Side-chain swaps in a minibinder for 4-diphosphocytidyl-2C-methyl-D-erythritol synthase

The target is 4-diphosphocytidyl-2C-methyl-D-erythritol synthase from Nitrosopumilaceae.

Target sequence: MIGLVMAGGRGSRMGGAEKLLLPRGDPSVMRVVGALRGAGLRVRAVASGSAPRTRQVLLDAGVDVLDSPGAGYPADLGLALSGIDGPALVVPGDAALMDAAMAREITGLLDRSAWTSVVSTVGFLRGAGLAPGPPAGAGLCYTGISVVGMDARGGYPERLRVVDDRRAAFNINSGRDLALLGAADDLAVDPGL

Starting binder, the first parent: MTEEEKQRHVDFFRIMLAHYGKHDGDEDLSDEDIRKMIKAYLEALGIDFDADEMFEEIMKLRQ

In silico complex, binder last:
Amino acid sequence: MIGLVMAGGRGSRMGGAEKLLLPRGDPSVMRVVGALRGAGLRVRAVASGSAPRTRQVLLDAGVDVLDSPGAGYPADLGLALSGIDGPALVVPGDAALMDAAMAREITGLLDRSAWTSVVSTVGFLRGAGLAPGPPAGAGLCYTGISVVGMDARGGYPERLRVVDDRRAAFNINSGRDLALLGAADDLAVDPGL
Amino acid sequence: MTEEEKQRHVDFFRIMLAHYGKHDGDEDLSDEDIRKMIKAYLEALGIDFDADEMFEEIMKLRQ
């Protein structure tokens, strides 16, 4: 199983900053890389010219980087999956609370014949003070994490699996999310991060 | 390209759209945004599928 870290695309910035390099001095993208490596996975980051500093940080850290056109998530992930010959764990680069133990637990959701999408309940997200992700129906929200079976790399059949845990459900999308990381001021003090 | 191959691309793209906001931002996608994303997907993977045909198939399933 390869770990794919999604580190590009149109939503990779918050104001003038690349959000995957937040918190300052402890970049989210490197936390995710470290977590997947700690789970025993080989890691490839999917990066683009729309996040050039994130790409450079990954390269400088010796991460295997696949360049994508930055033309949207379907293209970026489609390219990444076409280049592998086994199952994958897909994690967004802004999953800043991910750790090795959670990543290892999520790998256990692998179904060779399914695209497993990790979801969280609206009730859990509300109780944890987390913004809901995109709706998956029936009071469920996508986390952006997928466990891709080798016979289901075309996305079908999709199976939903509930993981009500902050380590899976947290992403960086707002100043409030940065405040939850203790990094509320990072956007204000680095005009070129 | 066979109808089965076309359907695989439609299904993949639909699942990726459902994850929208976790990877590409929180804004709603317009029809034009979706058309641009389809074109980029087909071009990036070298897929011989008409972009307008693929859009029509995706939009049928969103009804």

Every structure and every change in binding described here is a computed prediction, not a measurement.

Problem: Does His19→Trp, in the binder's first helix, hurt binding?

Solution: Yes, it is predicted to hurt. His19 hydrogen-bonds to the target's Ser117 and rests against Tyr142. Tryptophan spreads across target Tyr73, Tyr142, Thr143 and Gly144 but loses the bond, suggesting that a bulky ring suits this spot less than a compact polar group.

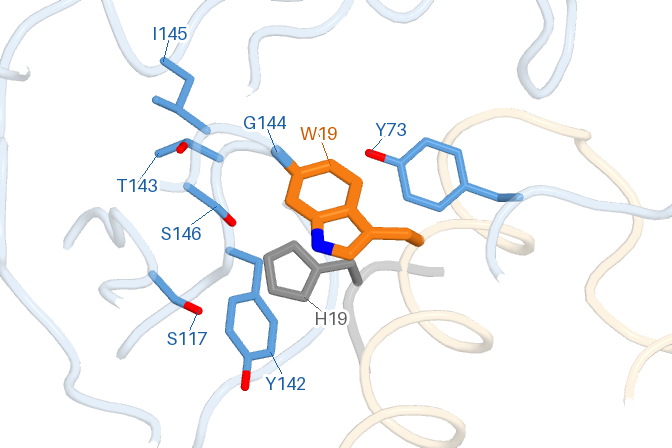
His19→Trp, with the old side chain gray, the new one orange, and target residues including Ser117 and Tyr142 blue. Each close-up shows one of several predicted models, with close polar atoms joined by dashes; the description keeps to bonds found in a majority of the models.

Problem: True or false: the Leu45→Gly variant, altered in the second helix, binds less tightly than the parent.

Solution: True, predicted binding is weaker. Leucine covers the target's Gly78, while glycine holds no lasting contact. Losing that nonpolar cover probably matters, and glycine may also loosen the helix.

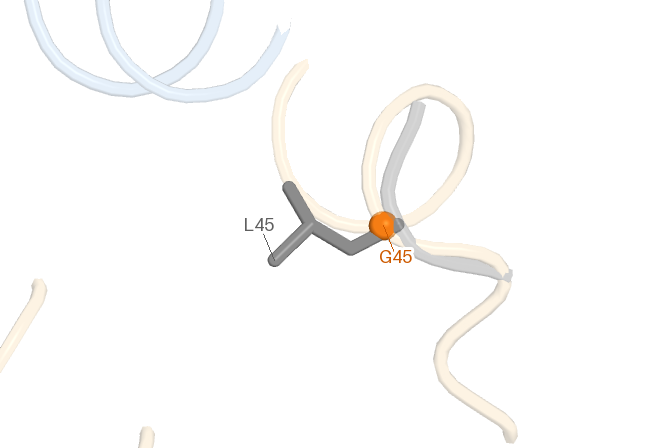
Leu45→Gly, with the old binder overlaid on the new pose and no target residue near enough to draw.

Problem: A colleague thinks that Phe12→Leu with Leu45→Arg, one swap in each helix, binds more poorly than the parent. Is that so?

Solution: Yes, the prediction agrees. Phe12 touches the target's Pro74, Leu77, Gly78, Trp115 and Gly154, whereas the smaller leucine reaches only Trp115 and Gly155. Arg45 stays against target Gly78 and adds a hydrogen bond to Ser82. Either the thinner packing or the new charge could be responsible.

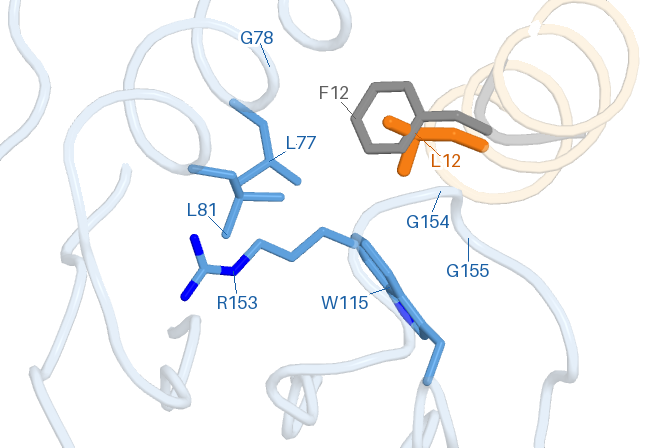
Phe12→Leu near target Leu77, Gly78, Trp115 and Gly155.

Problem: The claim is that Lys22→Leu, late in the first helix, makes a better binder. Agree or disagree?

Solution: Disagree; predicted binding is about equal, so the parent stays. Leucine keeps lysine's packing against target Pro134, Tyr142 and Thr143, but gives up Gly144 and a hydrogen bond to Asn171. That bond appears dispensable.

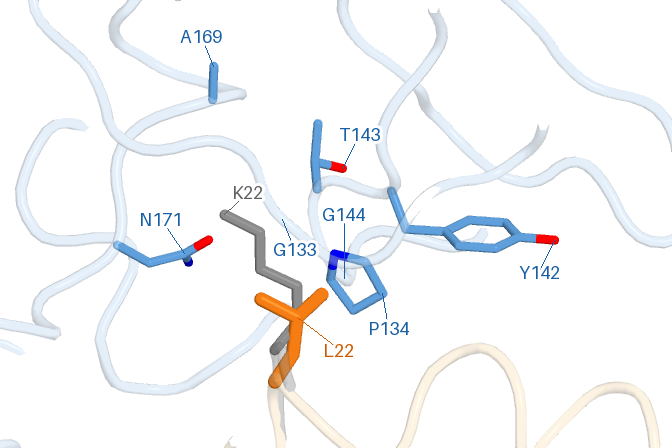
Lys22→Leu beside target Pro134, Tyr142, Thr143 and Asn171.

Problem: Does the Ala44→Asp variant bind more or less avidly than the parent?

Solution: Less avidly, by prediction. This second-helix alanine grazes the target's Pro69, Ala75 and Leu79. Aspartate settles against Pro69, but these nonpolar neighbors probably offer its charge little in return for displaced water.

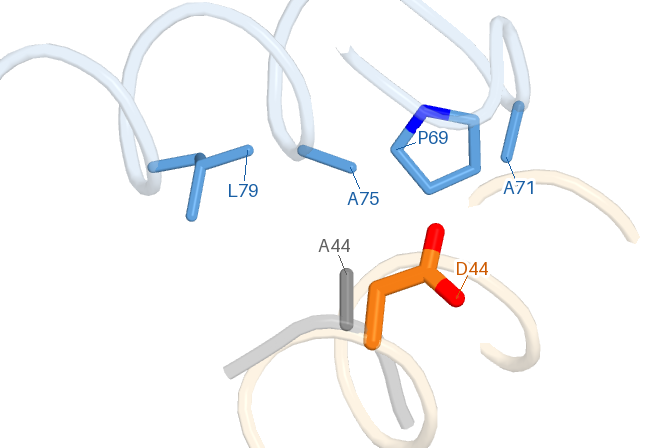
Ala44→Asp facing target Pro69, Ala75 and Leu79.

Problem: I'm worried that Asp26→Leu, in the binder's loop, might damage binding. Should I be?

Solution: Yes, binding is predicted to worsen. Aspartate only brushes the target's Asn173, and leucine finds no stable partner. The contacts do not explain the loss.

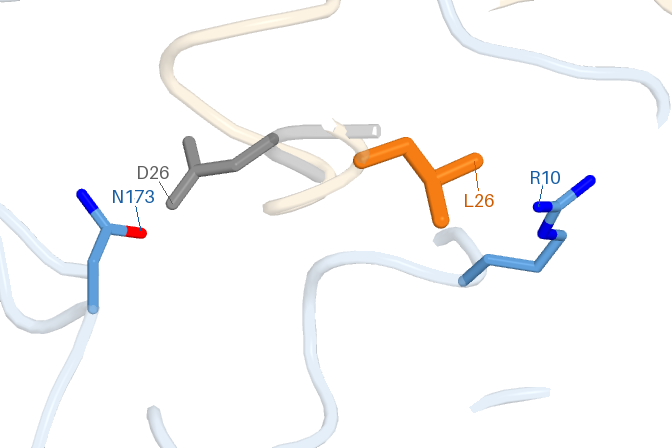
Asp26→Leu with target Arg10 and Asn173.

Problem: Does Lys22→Tyr hurt binding?

Solution: No, modelled binding is essentially unchanged, and the parent stays. Tyrosine keeps none of lysine's contacts, including those with target Pro134, Tyr142 and Asn171. Together with the leucine result, this suggests that binder position 22 contributes little here.

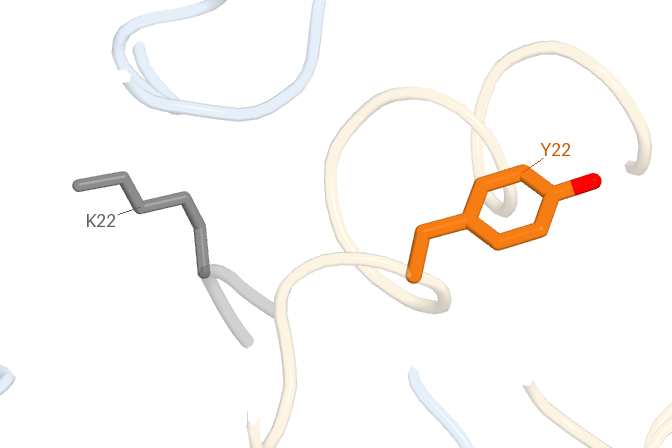
Lys22→Tyr, with the old binder overlaid on the new pose and no target residue within drawing range.

Problem: True or false: the His19→Gln variant binds less tightly than the parent.

Solution: False; it is predicted to bind more tightly and becomes the parent. Glutamine keeps both the hydrogen bond to target Ser117 and the packing against Tyr142. Its flexible amide may fit more comfortably, though these unchanged contacts cannot account for the gain.

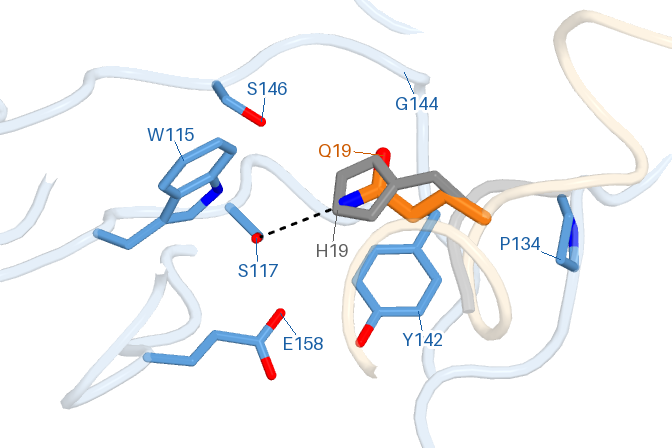
His19→Gln among target Trp115, Ser117, Tyr142 and Ser146.

Problem: My colleague expects Phe12→Met to weaken binding. Does it?

Solution: No, computed binding is stronger, and Met12 joins Gln19 in the parent. Methionine keeps target Trp115 but trades Pro74, Leu77, Gly78 and Gly154 for Leu81 and Tyr156. The binder's Glu4, Arg8 and Asp11 also gain contacts along the target's Gly154 to Tyr156 loop. A flexible, unbranched chain may let the helix settle against that loop.

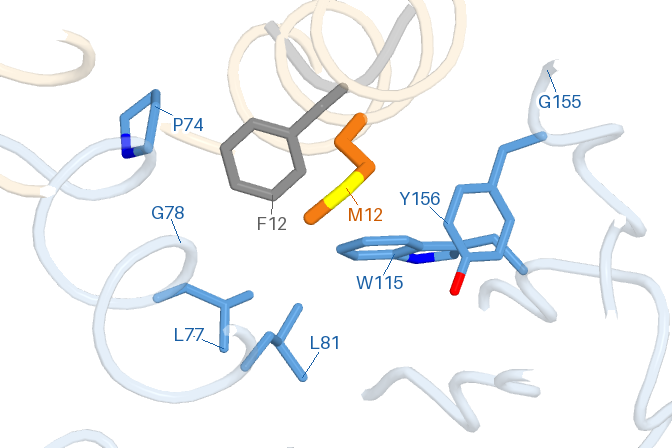
Phe12→Met with target Leu81, Trp115 and Tyr156.

Problem: The claim is that Gln19→Ala improves on this parent. Agree or disagree?

Solution: Disagree; predicted binding is far worse. Alanine still touches target Tyr142 but cannot hydrogen-bond to Ser117. The binder shifts, and its Glu4, Arg8 and Asp11 lose their new packing. Glutamine's reach and polarity may together help position the helix.

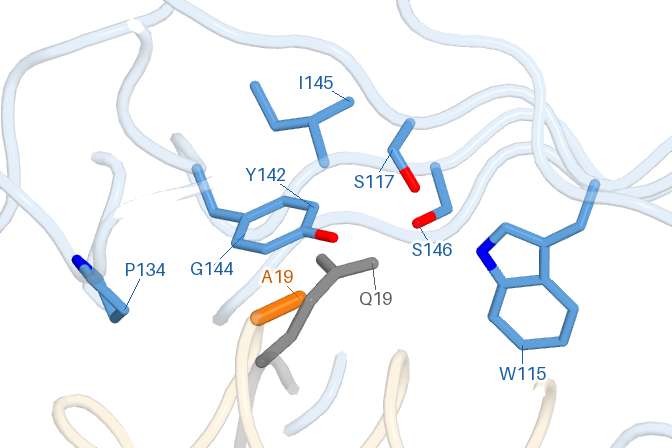
Gln19→Ala near target Ser117 and Tyr142.

Problem: Would the Gln7→Arg variant, changed early in the first helix, bind more or less avidly?

Solution: About equally in the prediction, so the swap is not kept. Arginine adds target Gly154 to glutamine's contact with Gly155, and binder Arg14 gains a salt bridge to target Glu158. Some packing disappears elsewhere, perhaps offsetting these additions.

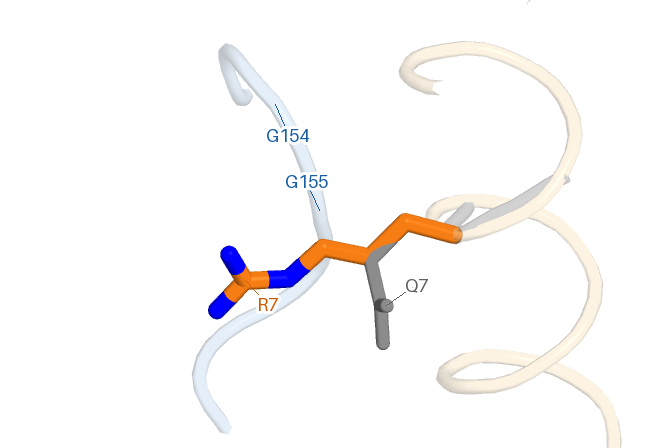
Gln7→Arg beside target Gly154 and Gly155.

Problem: Should I worry that Glu27→Leu might spoil binding?

Solution: No, it seems to leave predicted binding alone, and the parent stays. Neither side chain holds on to the target from this loop position, which probably explains the indifference.

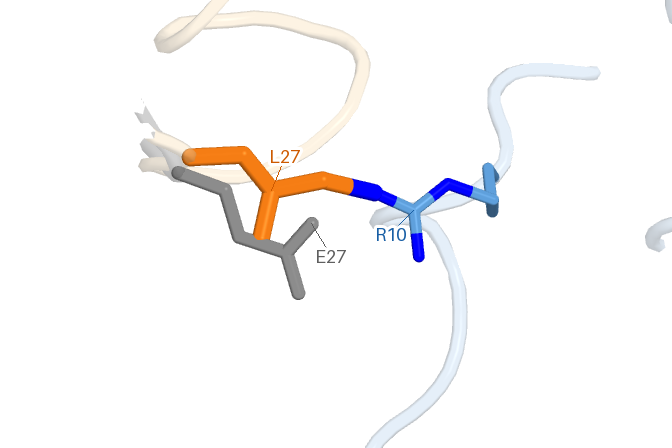
Glu27→Leu with target Arg10.

Problem: Does Leu45→Lys hurt binding?

Solution: Yes, predicted binding falls sharply. In this parent, leucine lies against target Gly78 and Leu79. Lysine merely skims Gly78 and Arg153, and the binder shifts. A new salt bridge from binder Asp33 to target Arg10 does not rescue it. As with glycine, the likely cost is lost hydrophobic packing.

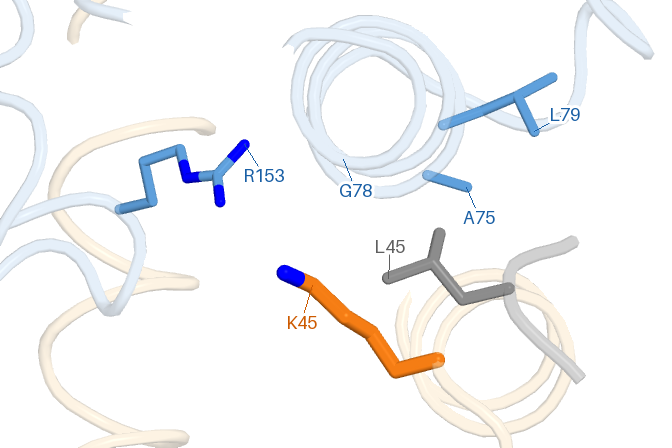
Leu45→Lys near target Gly78, Leu79 and Arg153.

Problem: True or false: combining Met12→Ile and Tyr20→Leu in the first helix loosens binding.

Solution: True, the variant is predicted to bind less tightly. Isoleucine retains target Trp115 and Tyr156 but misses Leu81. Leu20 sits against target Tyr73 and Pro74, where tyrosine only grazed Tyr73. Branching at position 12 may fit poorly, but the two effects cannot be separated.

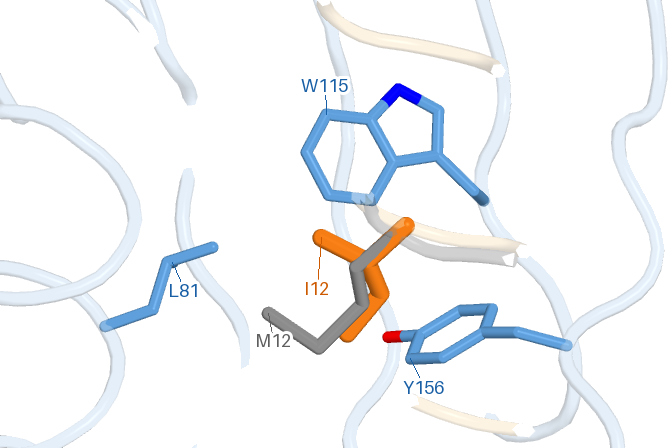
Met12→Ile with target Leu81, Trp115 and Tyr156.

Problem: A colleague suspects that Lys22→Leu with His23→Tyr, at the end of the first helix, binds more poorly. Is that true?

Solution: No, the pair is predicted to bind more strongly, and both swaps enter the parent. Leu22 lies against target Pro134, Tyr142 and Thr143, giving up the bond to Asn171. Like histidine in this parent, Tyr23 touches target Met6, Gly8, Gly9 and Tyr73 and hydrogen-bonds to Asp76 and Gly11. It adds packing against target Gly72 and Asp76, bonds to the backbone of Gly9 instead of Gly8, and gains a backbone-to-backbone bond with Arg10. The larger polar ring may fill this glycine-rich site better. Leu22 alone was neutral in an earlier parent, which hints at Tyr23, but tyrosine is never tested alone.

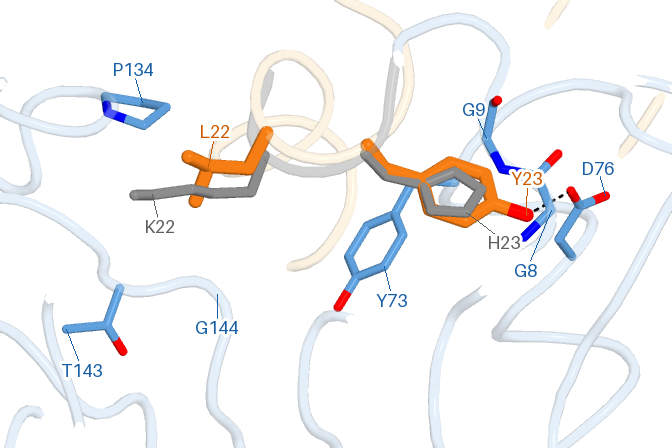
His23→Tyr and Lys22→Leu among target Gly8, Gly9, Tyr73, Asp76, Pro134 and Thr143.

Problem: The claim is that Leu17→Glu with Leu45→Lys makes a better binder. Agree or disagree?

Solution: Disagree; computed binding is far worse. Position 17, in the first helix, only brushes target Pro74 with either side chain. Lys45 keeps target Gly78 and hydrogen-bonds to Ser82 but loses Leu79. Lysine was already very costly alone, making it the likelier cause, though glutamate may contribute.

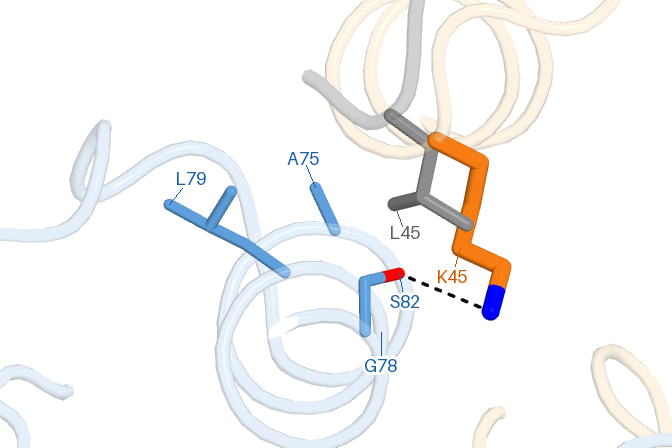
Leu45→Lys facing target Gly78, Leu79 and Ser82.

Problem: Does the variant with Glu4→Ala and Ala44→Thr bind more or less avidly than the parent?

Solution: About equally, by prediction, so neither swap is kept. Near the start of the first helix, alanine nearly lets go of target Gly154, while Thr44 turns glancing contacts with target Pro69 and Leu79 into real packing. The effects may cancel, or both may be small.

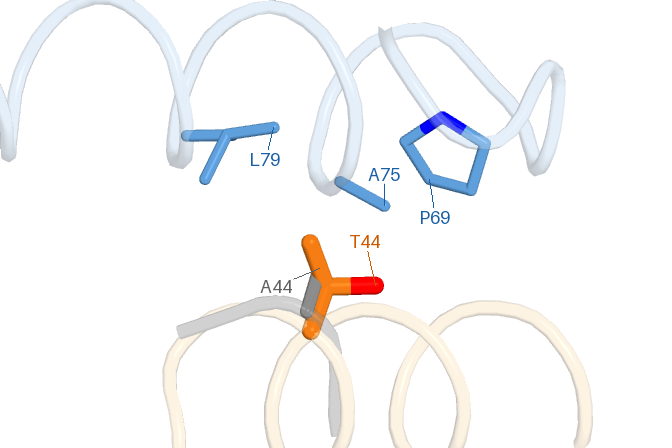
Ala44→Thr beside target Pro69, Ala75 and Leu79.

The best design overall carries Phe12→Met, His19→Gln, Lys22→Leu and His23→Tyr, and is predicted to bind far better than the starting binder.

Final sequence: MTEEEKQRHVDMFRIMLAQYGLYDGDEDLSDEDIRKMIKAYLEALGIDFDADEMFEEIMKLRQ

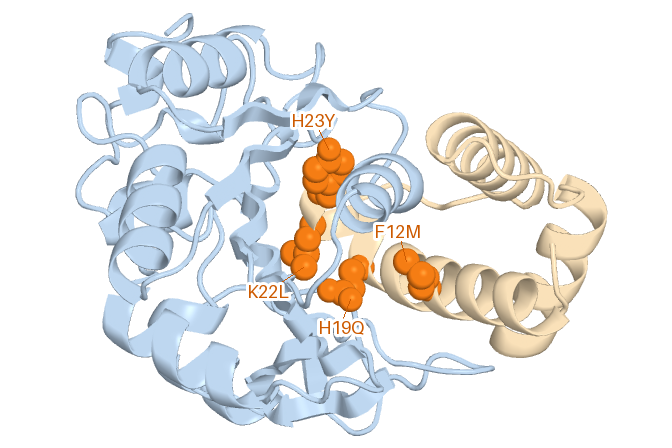
The final complex, with the target pale blue, the binder pale orange, and side chains that differ from the start as orange spheres.

For this target, the predictions favor an interface carried mainly by the binder's first helix. Position 12 does best with flexible, nonpolar methionine against target Trp115 and Tyr156. Position 19 favors a medium-sized polar residue beside target Tyr142, with glutamine ahead of histidine. Its bond to target Ser117 is absent from the final model, so fit may matter as much as that bond. Tyrosine at 23, paired with leucine at the tolerant position 22, offers a ring and a hydroxyl to the target's glycine-rich loop and Asp76.

On the second helix, the predictions favor hydrophobic leucine at 45 against target Gly78 and Leu79. The binder's Phe13, Met16, Met37 and Tyr41 surround target Pro74, though no variant tests them. The swaps to avoid are tryptophan or alanine at 19, glycine or a positive charge at 45, aspartate at 44, and leucine in place of the loop's Asp26.